# Designing a minibinder against a Silvimonas universal stress protein

The target was a nucleotide-binding universal stress protein of the UspA family from Silvimonas, or possibly one domain of it.

Target sequence: MSTILVPVDGSAAAMHAMQFAARLALHDSSLKLQLLNVQSPTLAGSLLEGIGSTVPLHQIMREQGEAVLEPYVKELTGRGIPFDAQVRNGRAADVICNHARSHNALRIVMGTAGTPASNYLFGSVAYAVVAESPVPVTLVK

The binding site centred on the target's strand from Val137 to Val140 and the helix carrying Tyr127, Val130 and Ala131. Around these lay a loop bearing Tyr120, Leu121 and Phe122, and a second helix bearing Phe20.

The starting binder, 65 residues long: GKKEIILKIQFDPDDPNVPTVYKITEEEAKEYLKDAVTIIIGGREFLYNKSDPNQLFLKIEVPEN

Predicted structure:
Amino acid sequence: MSTILVPVDGSAAAMHAMQFAARLALHDSSLKLQLLNVQSPTLAGSLLEGIGSTVPLHQIMREQGEAVLEPYVKELTGRGIPFDAQVRNGRAADVICNHARSHNALRIVMGTAGTPASNYLFGSVAYAVVAESPVPVTLVK
Amino acid sequence: GKKEIILKIQFDPDDPNVPTVYKITEEEAKEYLKDAVTIIIGGREFLYNKSDPNQLFLKIEVPEN
Repeated sequence: MSTILVPVDGSAAAMHAMQFAARLALHDSSLKLQLLNVQSPTLAGSLLEGIGSTVPLHQIMREQGEAVLEPYVKELTGRGIPFDAQVRNGRAADVICNHARSHNALRIVMGTAGTPASNYLFGSVAYAVVAESPVPVTLVK
Repeated sequence: GKKEIILKIQFDPDDPNVPTVYKITEEEAKEYLKDAVTIIIGGREFLYNKSDPNQLFLKIEVPEN
């Protein structure tokens, strides 16, 4: 099966991207989705500092990433679309592009917050991904 | 340093809000850009050839590998 990599961050655009990729998979049984959430070590570290927690950083990042993935996993499961889901840590664009390369993704389908007139196709993560990606990148609003 | 790359932005005529972006070399772009004109969308310059109405091209600078 060929993999479509779908980075998700909990935004409406990420949900729209996942739904677009799901439609591709419904019409092509050779496709499966790989959901990917990327957690920033810097942001998670700031959260631990704010609450004074002794919980290990990697546990916080895993739990936050799993919470982000939950509504996507629920929808794909309910629709019977073949997929897997992972949480990774690091700089989003690096993690996304490295994941696409190492897993031989056919393409990346991801959300973008840009408007047609002012930010024409790219948010900051999407811009970095299209510049660095080893594969085509489909952008969904 | 920095290098320049060319992005080909391919629109689907049935779903124009879902473009696919390809990173291409200048050599690959040569025929697409032969008669291209500059158009401005959202304050950014794109290259457009009317014989290929579902494509835009964008040159960007990125850090070297």

The binder's second strand paired with the target's strand through backbone hydrogen bonds from Pro19 and Val21. All structures and binding outcomes here were computed, and none was measured. Each candidate was built on the running best, initially the starting binder, and compared with it. Mutated positions always belong to the binder.

## Glutamine in place of Val21, valine in place of Gly42

Val21, on the pairing strand, lay against the target's Val130 and hydrogen-bonded to its Val137. Gly42, in a loop, grazed the target's Ala117 and Ser118. There was reason to expect weaker binding from these mutations. No reliable complex emerged, perhaps because a polar amide suited the hydrophobic contact poorly, though the loop mutation could also have been responsible.

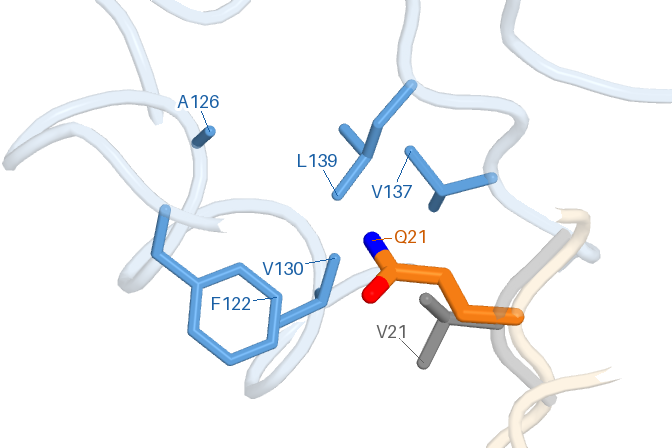
Glutamine in place of Val21, overlaid on the earlier pose near target Val130 and Val137, with the old side chain gray, the new one orange and target residues blue. In every panel, a dashed line is a polar contact in that particular model; the description keeps to bonds found in a majority of the models.

## Alanine in place of Val21, serine in place of Arg44

Val21 met the target's Val130, while Arg44, on the fourth strand, just reached its Tyr127. The predicted effect on binding was unfavorable. The binder could not be placed with confidence; alanine may have left too much space beside Val130, but it was not tested alone.

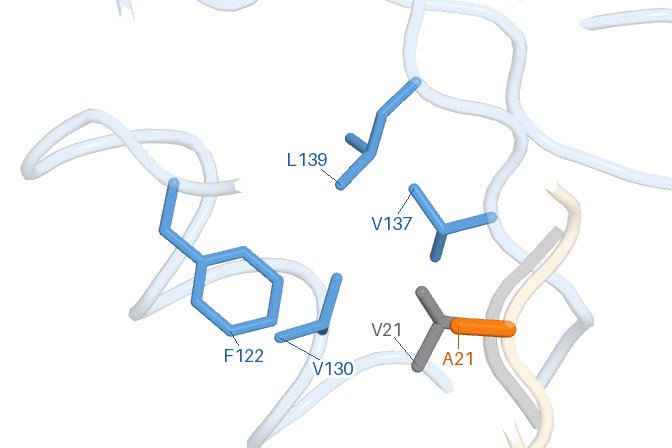
Alanine in place of Val21, overlaid on the earlier pose near target Phe122 and Val130.

## Glutamine in place of Thr20, tryptophan in place of Val21

Thr20, next to Val21 on the pairing strand, hydrogen-bonded to the target's Arg107 and Thr138 and touched its Pro136. With both mutations, the binder plausibly bound worse in the model. Its position was uncertain. Two β-branched residues, which favor strands, had gone, and tryptophan may have been too bulky.

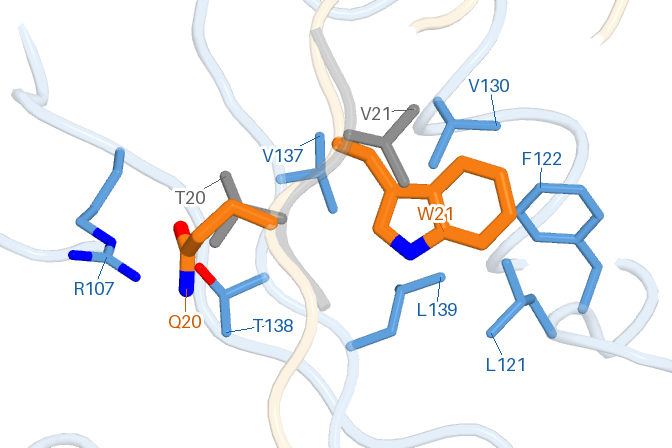
Glutamine in place of Thr20 and tryptophan in place of Val21, overlaid on the earlier pose near target Arg107, Val130 and Thr138.

## Isoleucine in place of Thr20, aspartate in place of Gly42

Thr20 supplied hydrogen bonds, whereas Gly42 only skirted the target's loop. Binding was expected to weaken, and no dependable pose was found. Isoleucine lacked threonine's hydroxyl, and aspartate may have strained a turn suited to glycine; either could have mattered.

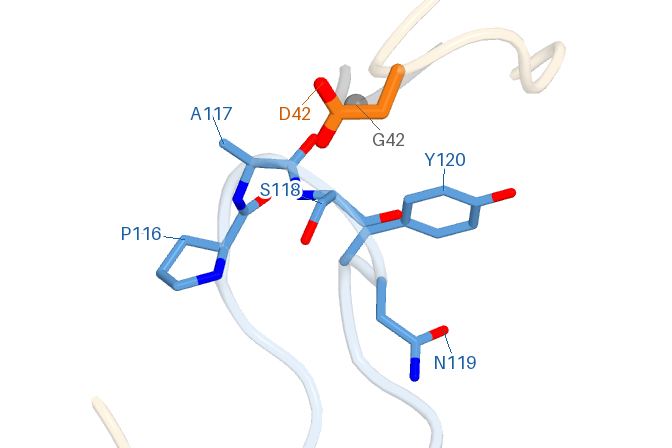
Aspartate in place of Gly42, overlaid on the earlier pose beside target Ala117, Ser118 and Asn119.

## Serine in place of Ile5, tyrosine in place of Arg44

Ile5, on the first strand, rested on the target's Ala131, and Arg44 brushed its Tyr127. The computed verdict was unfavorable, with no trustworthy complex. Losing a hydrophobic side chain at position 5 was one possible cause.

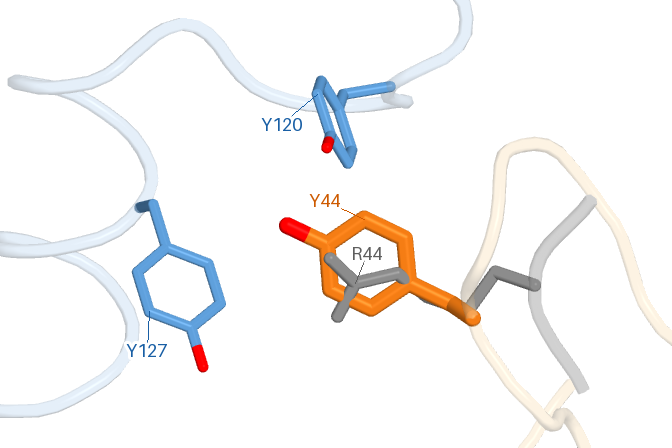
Tyrosine in place of Arg44, with target Tyr120 and Tyr127.

## Isoleucine in place of Phe46, arginine in place of Ile60

Phe46, on the fourth strand, had no consistent target contact. Ile60, on the fifth, lay against the target's Tyr127 and Ala131. This candidate was predicted to bind worse, and its placement was unresolved. Arginine may have brought charge into a nonpolar contact, or losing Phe46 may have disturbed the fold.

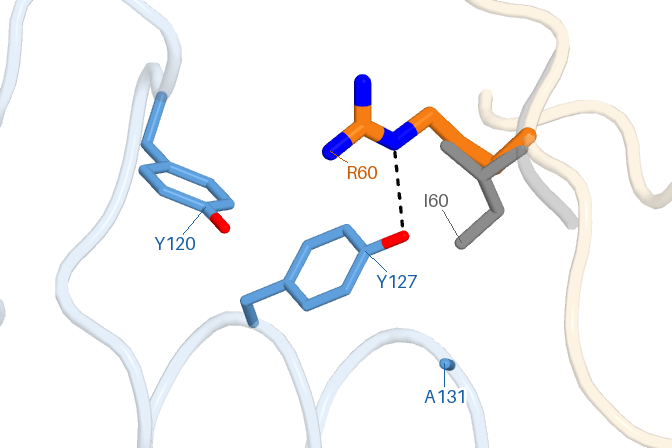
Arginine in place of Ile60, with target Tyr120, Tyr127 and Ala131.

## Aspartate in place of Asn17, glutamate in place of Val37

Asn17, in the loop before the pairing strand, lightly touched the target's Leu139, Val140 and Lys141. Val37, on the third strand, made no lasting contact. There was reason to expect much stronger binding, and this candidate became the running best.

Asp17 only grazed the target's Leu139, Glu37 stayed clear, and the binder's Ile41 gained contact with the target's Tyr120. Attraction between Asp17 and the target's Lys141 was conceivable, but the contacts did not explain so large a gain, and neither mutation could be credited alone.

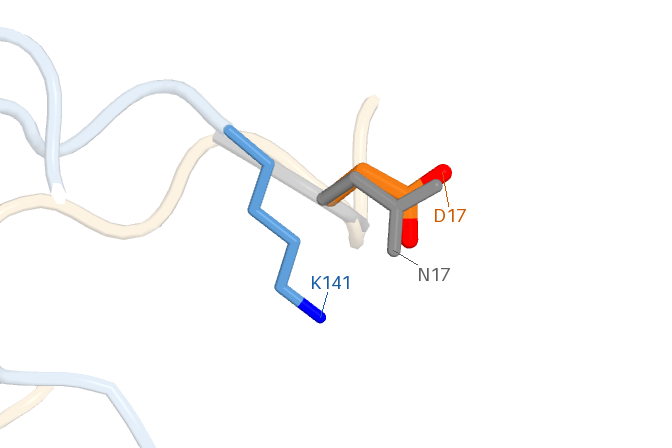
Aspartate in place of Asn17, with target Lys141.

## Valine in place of Ile5, arginine in place of Tyr22

Ile5 touched the target's Ala131, and Tyr22, on the pairing strand, covered its Pro136. The prediction was strongly unfavorable, and no credible pose remained. Aromatic rings stack well on proline, so losing that contact may have hurt, as may shortening Ile5.

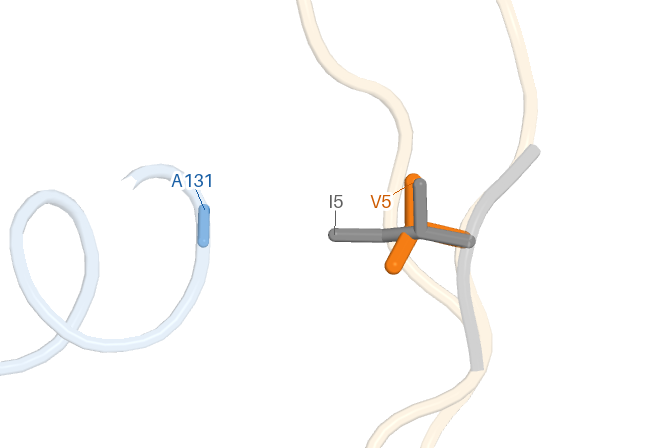
Valine in place of Ile5, overlaid on the earlier pose beside target Ala131.

## Histidine in place of Val18, tyrosine in place of Ile41

Val18, on the pairing strand, met the target's Phe20, and Ile41, on the third strand, met its Tyr120. In the model, this binder plausibly bound worse. His18 touched the target's Phe20 and Val140, but neither Tyr41 nor the binder's Phe46 kept hold of Tyr120. Those losses, or histidine's greater polarity, could have accounted for the decline.

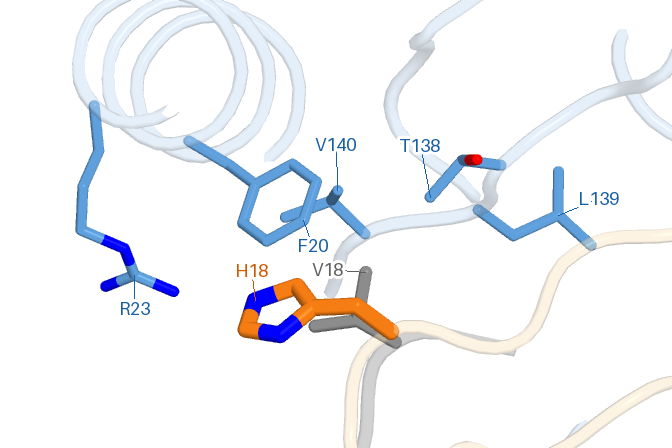
Histidine in place of Val18, with target Phe20 and Val140.

## Arginine in place of Leu58

Leu58, on the fifth strand, lay against the target's Phe122. This mutation was expected to weaken binding greatly. The complex could no longer be modelled reliably, which suggested that a long, charged side chain was poorly tolerated in this hydrophobic spot.

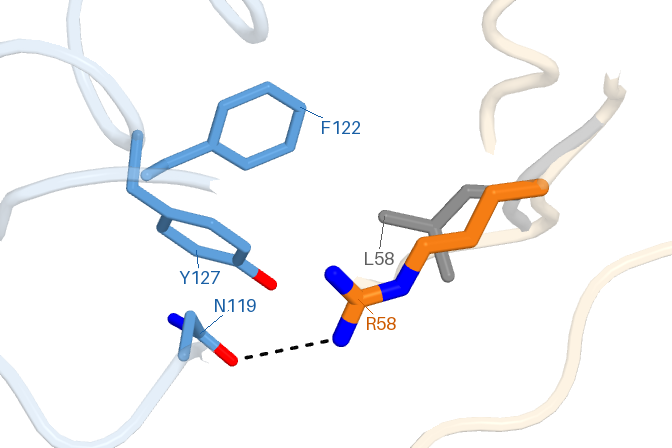
Arginine in place of Leu58, with target Asn119, Phe122 and Tyr127.

## Phenylalanine in place of Pro19

Pro19 made a backbone hydrogen bond with the target's Leu139. The computed effect on binding was favorable, and this candidate became the running best.

Phe19 kept that bond and nestled among the target's Thr112, Leu121, Phe122 and Leu139. The binder's Asp17 gained a backbone hydrogen bond with the target's Lys141, and Val18 reached its Val140, although contacts with its Tyr120 and Thr20's contact with its Pro136 were lost. The ring probably filled a hydrophobic pocket, while removing proline freed a backbone NH and may have eased strand pairing.

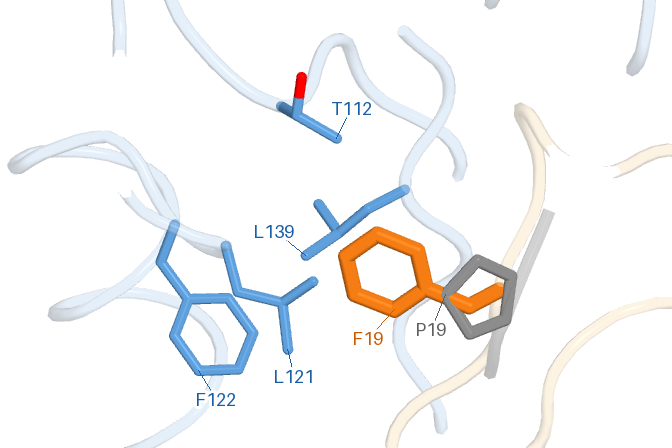
Phenylalanine in place of Pro19, with target Thr112, Leu121, Phe122 and Leu139.

## Lysine in place of Leu7, tyrosine in place of Arg44

Leu7, on the first strand, skimmed the target's Val130, and Arg44 now rested on its Tyr127. Predicted binding was about the same, so the running best stood.

Lys7 hydrogen-bonded to the backbone of the target's Val130, and Tyr44 lay along its Tyr120, Leu121 and Phe122, bonding to the backbone of the last two. Other contacts formed too, but the binder's Lys23 lost its hydrogen bonds to the target's Ala131 and Ser133. Gains and losses may have cancelled.

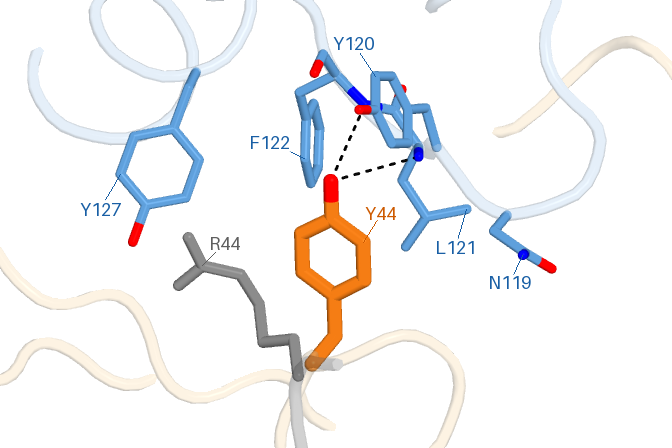
Tyrosine in place of Arg44, with target Tyr120, Leu121, Phe122 and Tyr127.

## Tyrosine in place of Lys23, asparagine in place of Arg44

Lys23, on the pairing strand, hydrogen-bonded to the backbone of the target's Ala131 and Ser133, while Arg44 touched its Tyr127. There was reason to expect much weaker binding.

Tyr23 bonded to the target's Ala131 and Glu132, and Asn44 touched its Asn119. The binder's Phe11 lost the target's Leu121, and Ile60 lost its Tyr127. Lysine's positive charge may have suited the carbonyls at the helix end, though the two mutations were not separated.

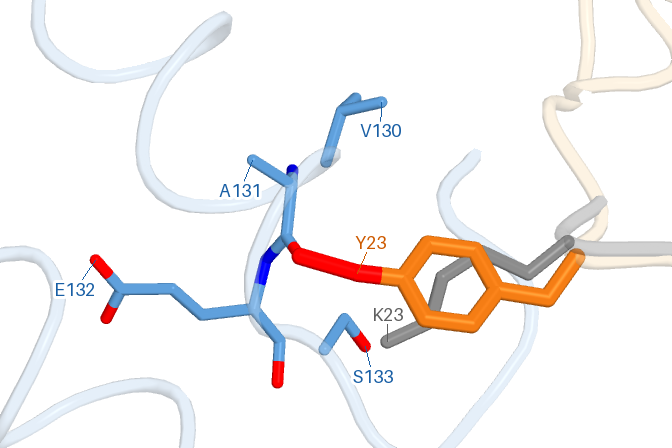
Tyrosine in place of Lys23, with target Ala131, Glu132 and Ser133.

## Glutamate in place of Arg44

Arg44 still leaned on the target's Tyr127. The computed effect of reversing its charge was neutral, and the mutation was not kept. Glu44 made no persistent contact, suggesting that arginine had contributed little.

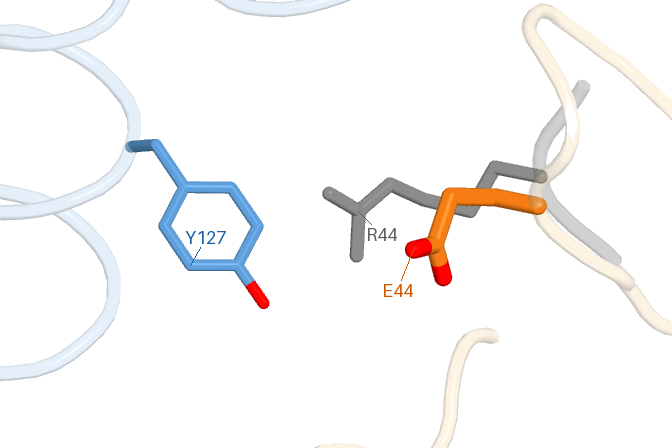
Glutamate in place of Arg44, with target Tyr127.

## Glutamine in place of Phe19, tryptophan in place of Thr20

Phe19 occupied the pocket beside the target's Leu139, and Thr20 hydrogen-bonded to its Thr138. This binder was predicted to bind far worse, and no convincing pose appeared. The pair probably sacrificed both hydrophobic burial and a well-fitted polar contact.

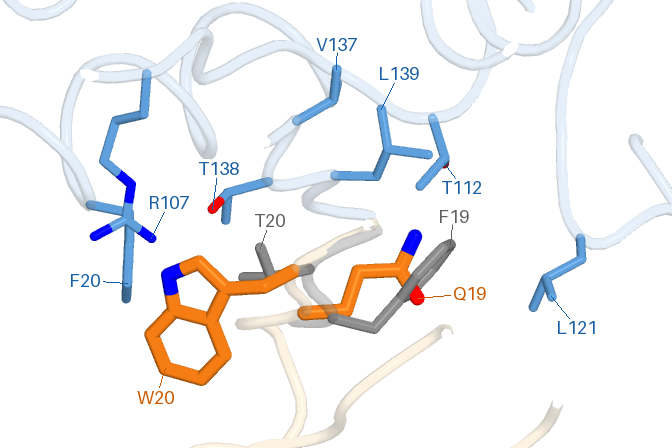
Glutamine in place of Phe19 and tryptophan in place of Thr20, overlaid on the earlier pose near target Leu121, Thr138 and Leu139.

## Tyrosine in place of Phe46, lysine in place of Ser51

Phe46 by now touched the target's Leu121, while Ser51, in a loop, had no regular contact. Binding was expected to strengthen, and this candidate became the running best.

Tyr46 touched both Leu121 and Phe122 of the target, the binder's Ile41 also reached Leu121, and Lys51 stayed clear. Fuller coverage of this hydrophobic loop was a likely reason, although a contribution from lysine could not be excluded.

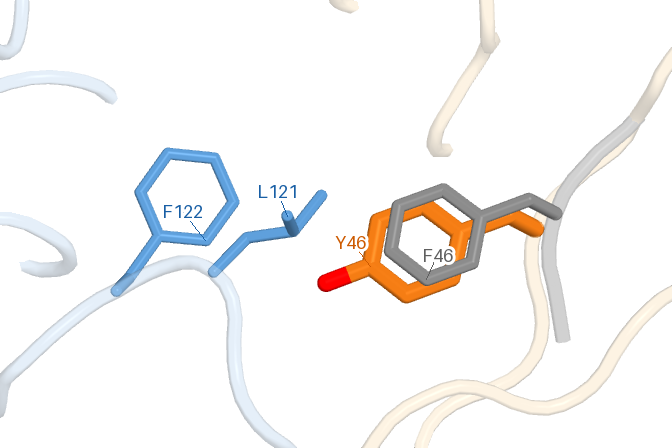
Tyrosine in place of Phe46, with target Leu121 and Phe122.

## Aspartate in place of Val18

Val18 sat against the target's Phe20 and Val140. The predicted effect was strongly unfavorable, and the binder had no well-defined position. Aspartate is costly to bury and a poor strand former, so both packing and pairing may have suffered.

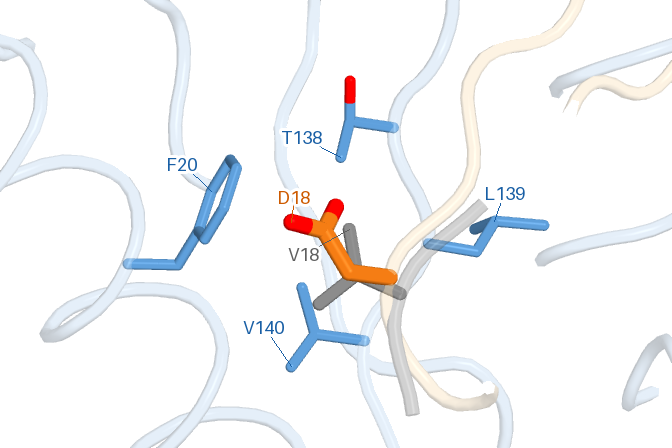
Aspartate in place of Val18, overlaid on the earlier pose near target Phe20 and Val140.

## Leucine in place of Ile40

Ile40, on the third strand, made no sustained target contact. The modelled binder plausibly bound about as well, and the running best stood. Leu40 also stayed off the target, as might be expected of a conservative exchange outside the interface.

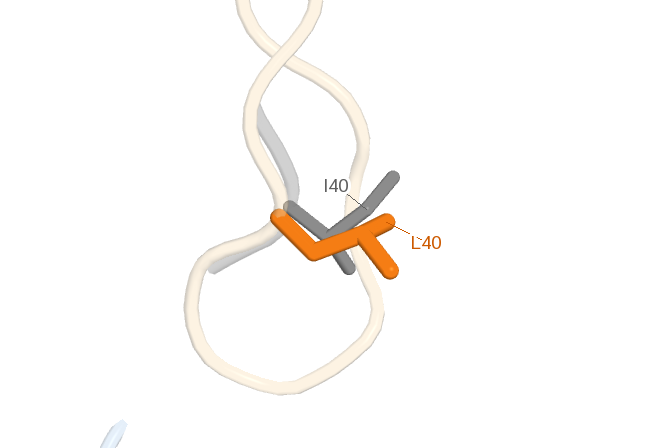
Leucine in place of Ile40, with no target residue close enough to be drawn.

## The final design

The best design overall was the candidate that introduced Tyr46 and Lys51, and it also carried Asp17, Phe19 and Glu37. Its modelled interface was confident, and its predicted binding was far better than at the start.

Final sequence: GKKEIILKIQFDPDDPDVFTVYKITEEEAKEYLKDAETIIIGGREYLYNKKDPNQLFLKIEVPEN

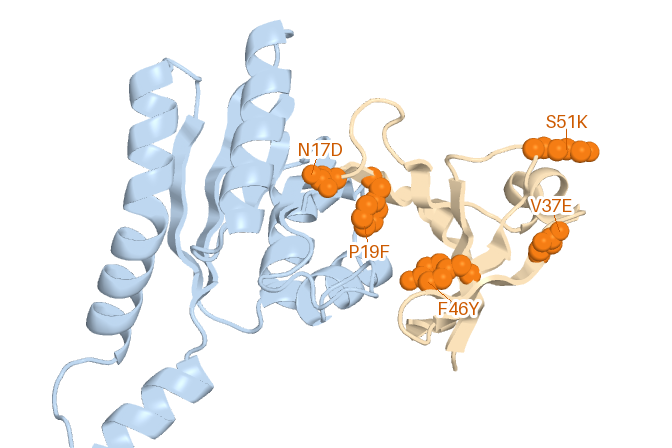
The final complex, with the target pale blue, the binder pale orange and side chains that differ from the start as orange spheres.

## What this target wants from a binder

The predictions favored a strand paired with the target's Val137 to Lys141. Single mutations supported a hydrophobic residue at binder position 18, against the target's Phe20 and Val140, and an aromatic ring at 19, in the pocket by its Leu121, Phe122 and Leu139.

Paired mutations suggested, less firmly, keeping threonine at 20 for the target's Thr138, a compact branched residue at 21 for its Val130, an aromatic at 22 for its Pro136, and lysine at 23 for its helix end. The best model also covered the target's Leu121 and Phe122 with Ile41 and Tyr46, and its Tyr127 and Ala131 with Ile60. Asp17, Glu37 and Lys51 came in with improvements, but their individual worth remained unknown.

Positions 40 and 44 tolerated the single substitutions tried. The predictions disfavored aspartate at 18 and arginine at 58, both charges at hydrophobic contacts, and gave no reward for extra contacts when established ones were lost in exchange.